User: How does a small protein grip a surface where oily side chains, which favor burial, lie among polar groups that need water or a hydrogen-bond partner? That is the problem at this site on a PadR family transcriptional regulator from Bacillota, paired here with an 80-residue minibinder.

The target, possibly one domain of the protein: MFDAAFKLLNLFSQVGEIHGRKKLQKMVHLLKKGGVAFPFKYEYHHYGPYSAQLQSEINSLVYNGFLAEKKENDTYVYSLTDQGRRFKEKLAECLHYQFEIKKTLVNLLAEKNSQFLEMVSTFAFLIDAGYDAAAAKEKCLELKPHLQKHIDEAIAFYEKNFLQ

The starting binder: MKFSEKLIRKYADEFAKKNPKFGKFIKKLRYKKFVKYLEKIIKMFGLDINKFSDKDAVDLVLEVLEKNKDNEEFFKYLEN

Expert: The binder has to cover the oily parts without stranding the polar ones. Target helices supply F87, L91, C94 and L95 alongside the polar N64, Q83 and K90, while target loops add M1, F2 and F66. The binder meets them with helix 3, helix 4 and the loop between. All structures and binding effects here are computed, and none has been tested by experiment. Each trial makes one mutation in the template, meaning the best binder so far.

User: Does the K67R variant gain or lose affinity for the target?

Expert: Neither; predicted affinity is about unchanged. K67, on binder helix 4, rests against target L95. Arginine keeps the positive charge and that contact, and adds a hydrogen bond to the L95 backbone. The extra bond brings no evident benefit, so the template keeps lysine.

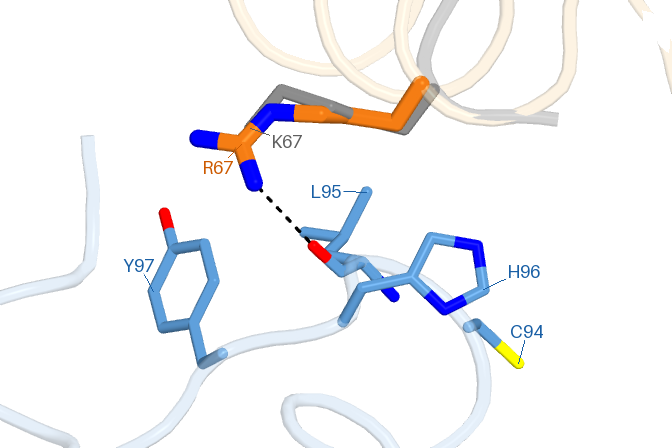
K67R is shown with the old side chain in gray, the new one in orange, and target C94, L95, H96 and Y97 in blue. These views use one predicted model apiece and draw its polar contacts as dashes; some don't hold up in repeat predictions, and the text doesn't count them.

User: Is M44I affinity-enhancing, affinity-reducing or affinity-neutral?

Expert: Affinity-enhancing, by prediction. Both methionine and isoleucine lie against target K90 from binder helix 3, so the contacts do not explain the gain. A shorter, branched side chain may have less freedom to lose on binding. M44I enters the template.

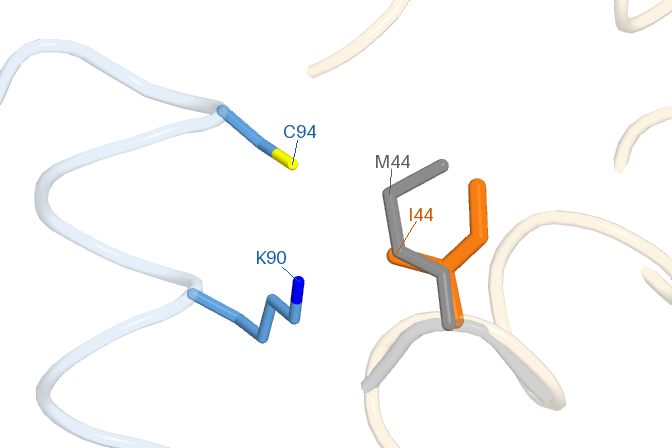
M44I is shown beside target K90 and C94.

User: How does D56F fare compared with the template?

Expert: It is predicted to fare better. Aspartate on binder helix 4 touches only target F2, whereas phenylalanine reaches target F2, N64, F66 and F87. A nonpolar ring plausibly suits this aromatic cluster better than a charge does. The backbones of binder G46 and D48 also gain hydrogen bonds to target R86 and Q83, respectively, although binder I44 leaves target K90. D56F is carried forward.

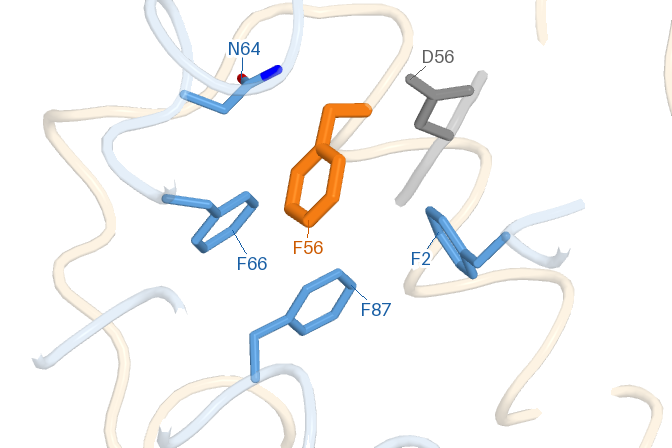
D56F is shown among target F2, N64, F66 and F87.

User: Tell me whether F56Y gains or loses affinity.

Expert: It loses a great deal of predicted affinity. Tyrosine touches the same four target residues as phenylalanine, but its hydroxyl finds no hydrogen bond with the target. Burying that group without a partner, or simply making room for it, may be costly. F56 stays.

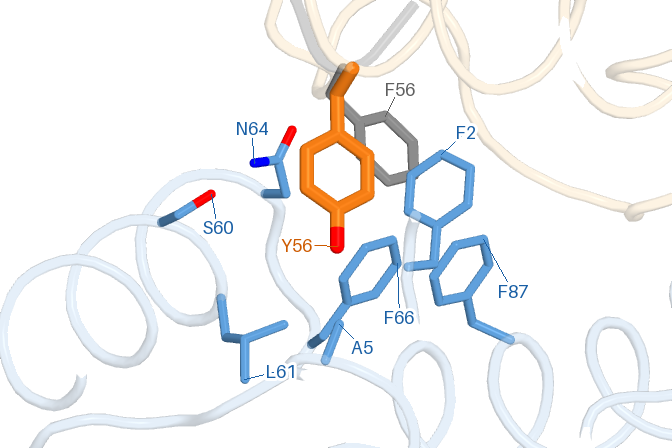
F56Y is shown with target F2, A5, S60, L61, N64, F66 and F87.

User: How would you categorise L29S?

Expert: Strongly affinity-reducing in the model. Neither residue at this binder loop position makes steady contact with the target, yet the backbone hydrogen bonds from binder G46 and D48 disappear. Leucine may support the binder's own fold in a way that small, polar serine cannot. The template keeps L29.

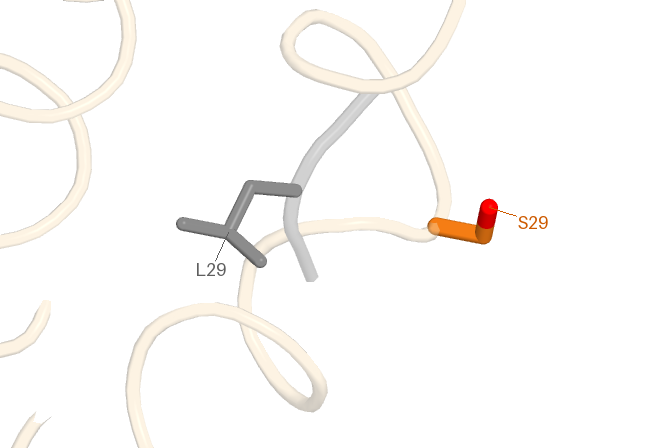
L29S is shown with the old binder laid onto the new pose and no target residue near enough to draw.

User: How does F56I compare with the template?

Expert: It is expected to fare far worse. Isoleucine still meets target F2 and N64 but no longer reaches F66 or F87. Being hydrophobic is apparently insufficient here, and the reach and flat face of phenylalanine probably matter too. The mutation is dropped.

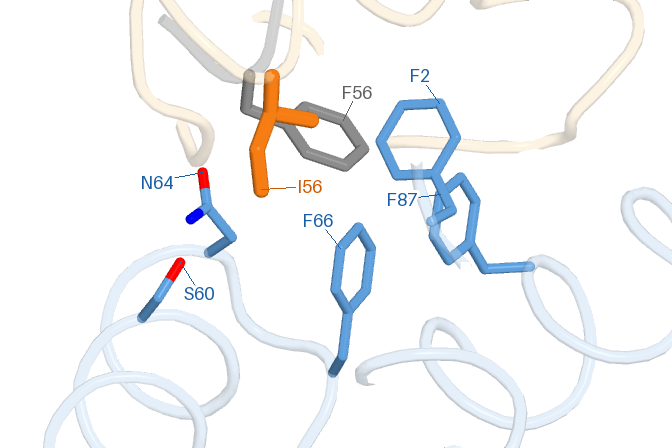
F56I is shown with target F2, S60, N64, F66 and F87.

User: Does affinity rise or fall with F52Y?

Expert: Predicted affinity falls. F52, in the binder's connecting loop, leans on target F66. Tyrosine instead touches target N64 and hydrogen-bonds to target Q83. The new polar interaction seems not to repay the lost contact between rings, and F52 remains.

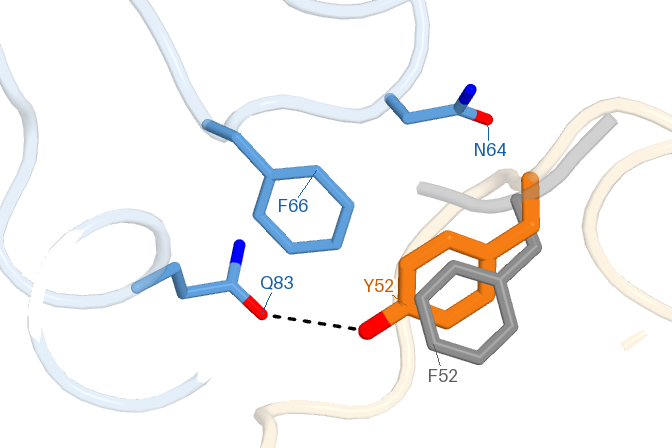
F52Y is shown beside target N64, F66 and Q83.

User: Is L47M enhancing, reducing or neutral for affinity?

Expert: Sharply reducing, as modelled. Leucine in the connecting loop sits against target Q83 and F87. Methionine keeps F87 but trades Q83 for target F66, and neighboring binder D48 loses its backbone hydrogen bond to Q83. Leucine's branched shape may seat the loop better than a flexible chain does. L47 stays.

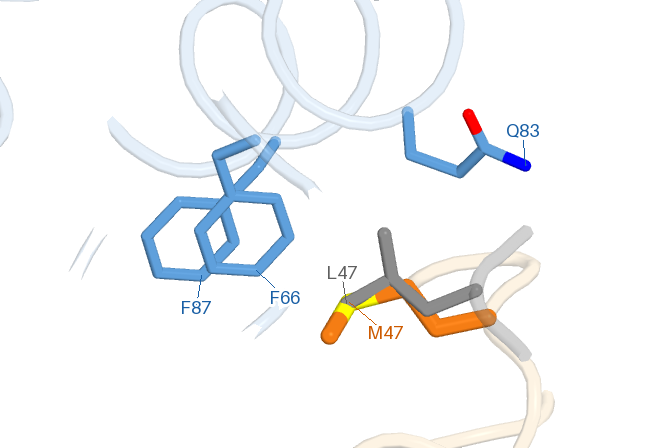
L47M is shown with target F66, Q83 and F87.

User: How does L60Y fare?

Expert: Far worse, according to the prediction. L60 on binder helix 4 contacts target F2. With tyrosine, the binder cannot be placed reliably on the target, so there are no new contacts to trust. The larger ring might crowd the interface, but that is conjecture. Leucine is retained.

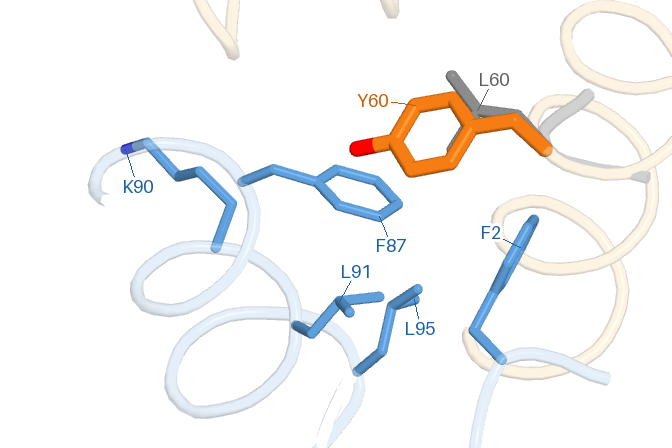
L60Y is shown with target F2, F87, K90, L91 and L95.

User: Does the L47Y variant gain or lose affinity?

Expert: It is predicted to lose heavily. Tyrosine keeps leucine's contacts with target Q83 and F87, adds target F66, and hydrogen-bonds to the F87 backbone. However, binder G46 and D48 lose their backbone hydrogen bonds, and binder F45 loses target C94. As with methionine, a longer side chain may unsettle the loop. The template is unchanged.

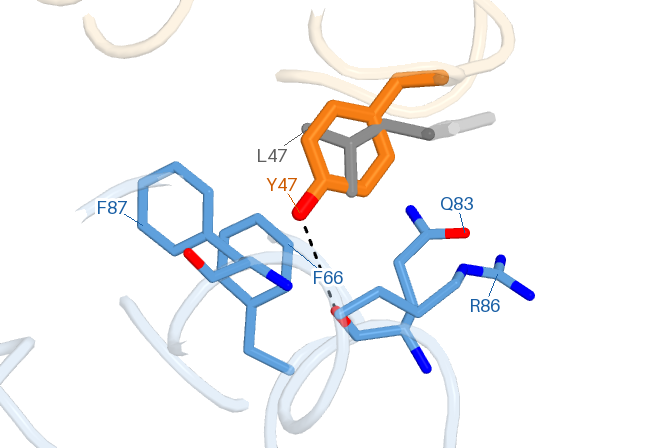
L47Y is shown among target F66, Q83, R86 and F87.

User: Which category does S53H fall into?

Expert: Affinity-reducing, by a large computed margin. S53 in the connecting loop touches target Y63, and its backbone hydrogen-bonds to target N64. Histidine keeps the Y63 contact but loses that bond, along with those from binder G46 and D48. The loop may need a small residue here to hold its shape, and serine stays.

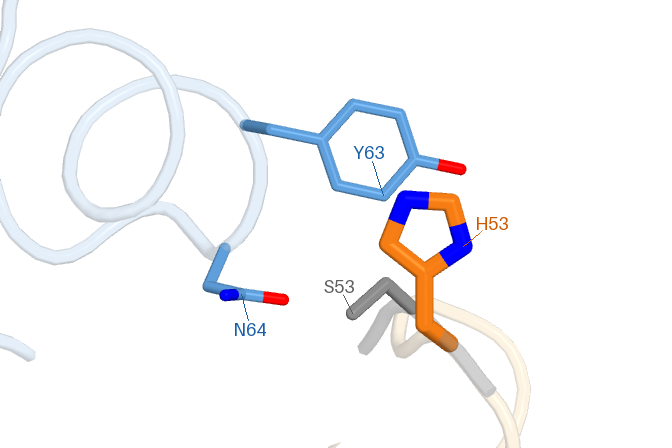
S53H is shown beside target Y63 and N64.

User: How does F45D fare against the target?

Expert: Far worse than the template, in the prediction. F45 on binder helix 3 lies across target F87, K90, C94 and L95. Aspartate only grazes target Q83 and R86, and the binder shifts position. A short, charged group is presumably a poor cover for this largely oily patch. F45 is kept.

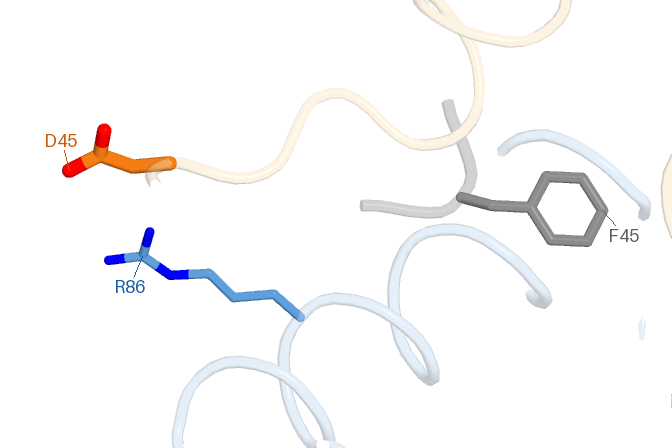
F45D is shown with target R86, the old binder laid onto the new pose.

User: Tell me whether S53Q gains or loses affinity.

Expert: It loses predicted affinity, though less severely than S53H. Glutamine preserves both the contact with target Y63 and the backbone bond to target N64, but binder G46 loses its bond to target R86. This again suggests that extra bulk disturbs the loop, so S53 remains.

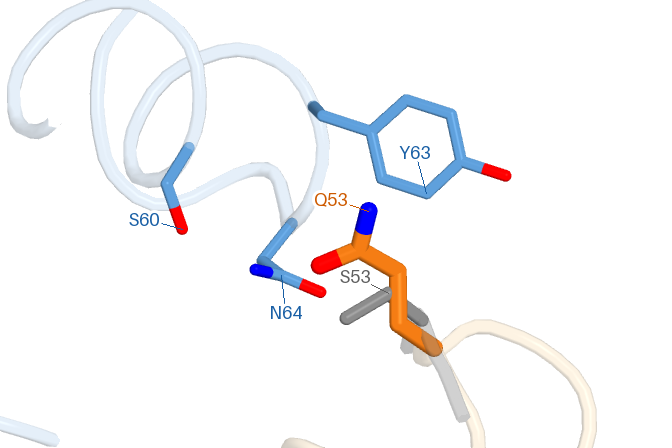
S53Q is shown with target S60, Y63 and N64.

User: Categorise F56S: enhancing, reducing or neutral?

Expert: Affinity-reducing, as computed. Serine merely brushes target F2 and gives up target N64, F66 and F87, probably leaving the aromatic cluster poorly covered. The setback is smaller than with tyrosine or isoleucine, which the contacts alone do not explain. The template keeps phenylalanine.

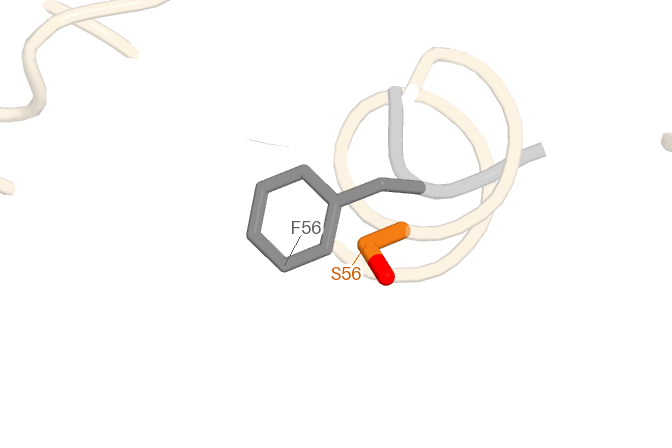
F56S is shown with the old binder laid onto the new pose and no target residue close enough to draw.

User: How does F52M measure up to the template?

Expert: It is predicted to fare worse. Methionine loses the ring's contact with target F66 and only skims target Y63 and N64. The backbone bonds from binder G46 and D48 also go. Both replacements at position 52 give up target F66, which suggests that this contact is useful. F52 stays.

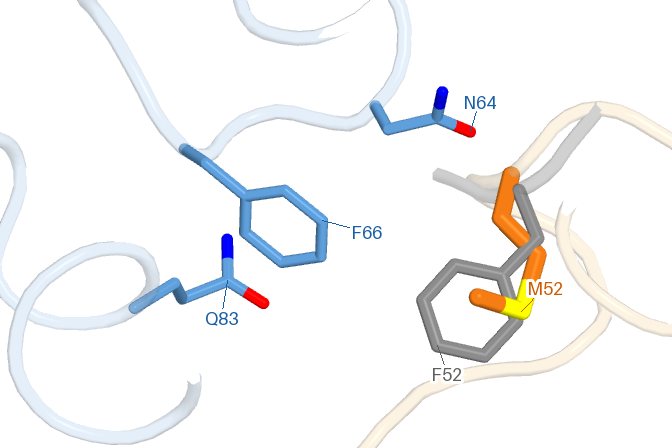
F52M is shown with target N64, F66 and Q83.

User: Is affinity gained or lost with D59M?

Expert: It is lost, in the model. Aspartate and methionine on binder helix 4 both touch target M1 and F2. Elsewhere, binder F45 parts from target C94, and binder E63 from target L95. The local contacts offer no explanation, but they show that oily neighbors need not favor an oilier side chain. D59 is retained.

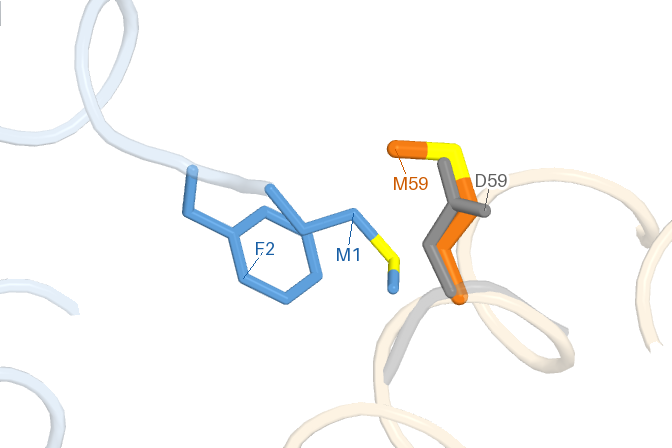
D59M is shown beside target M1 and F2.

User: How would you classify A57L?

Expert: Affinity-enhancing, by prediction. Neither residue at this position on binder helix 4 has a lasting target contact, so the effect is probably indirect, perhaps through fuller packing within the binder. Binder F45, F52 and L60 gain contacts with target L91, N64 and F87, respectively. In exchange, binder F45 loses target L95, binder L47 loses target F87, and binder G46 loses its bond to target R86. A57L joins the template.

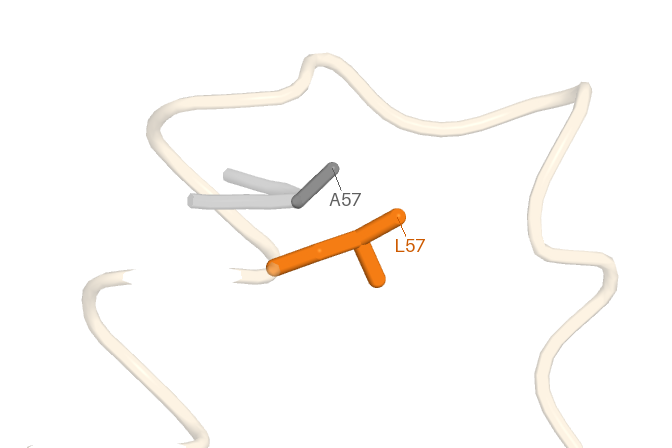
A57L is shown with no target residue near enough to draw.

User: How does V58L fare compared with the template?

Expert: About equally, as predicted. Neither valine nor leucine here on binder helix 4 steadily touches the target. Binder F15 gains contact with target M1, while binder E63 trades its contact with target F2 for hydrogen bonds to target Y97 and the M1 backbone. These changes bring no clear advantage, so V58 stays.

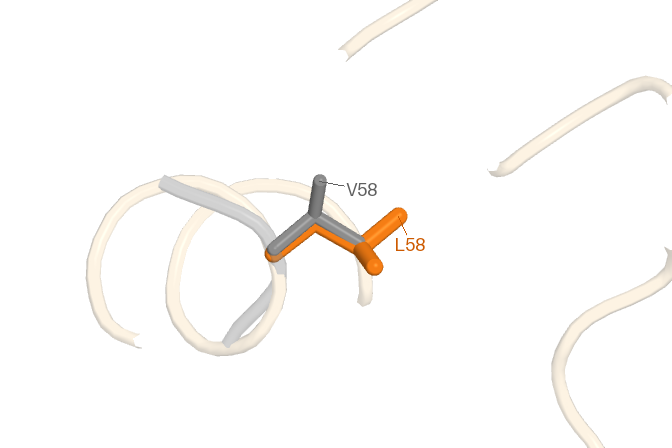
V58L is shown with no target residue close enough to include.

User: Which design is best overall?

Expert: The one carrying M44I, D56F and A57L: MKFSEKLIRKYADEFAKKNPKFGKFIKKLRYKKFVKYLEKIIKIFGLDINKFSDKFLVDLVLEVLEKNKDNEEFFKYLEN

It is predicted to bind far better than the starting binder, and its interface is modelled with confidence.

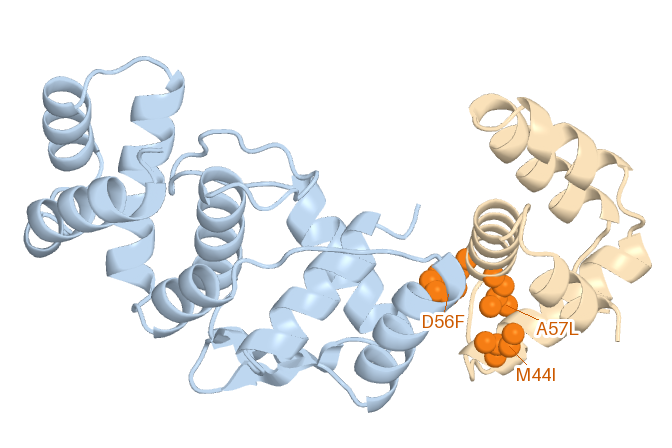
The whole final complex is shown with the target in pale blue, the binder in pale orange, and the side chains changed by M44I, D56F and A57L as orange spheres.

User: What does this target want from a binder?

Expert: The predictions favor two well-fitted phenylalanines at the heart of the interface. Binder F45 covers target F87, K90, L91 and C94, while binder F56 sits among target F2, N64, F66 and F87. In the connecting loop, they favor leucine at 47 and phenylalanine at 52, both against target F66, with a small serine at 53.

Along binder helix 4, aspartate is preferred to methionine at 59, and L60 meets target F2 and F87. Binder E63, V64 and K67 gather around target L95, with arginine serving about equally at 67. Binder N68 hydrogen-bonds to target H96 and the C94 backbone, though no trial probes it. Binder L29, I44 and L57 are also favored, despite having no steady target contact in the final complex.

The predictions argue against aspartate at 45 or 56, tyrosine at 47, 52, 56 or 60, methionine at 47 or 52, isoleucine or serine at 56, serine at 29, and bulk at 53. An added hydrogen bond is no assurance of a gain. What they favor most is nonpolar side chains of closely matching shape, probably supported by good packing within the binder.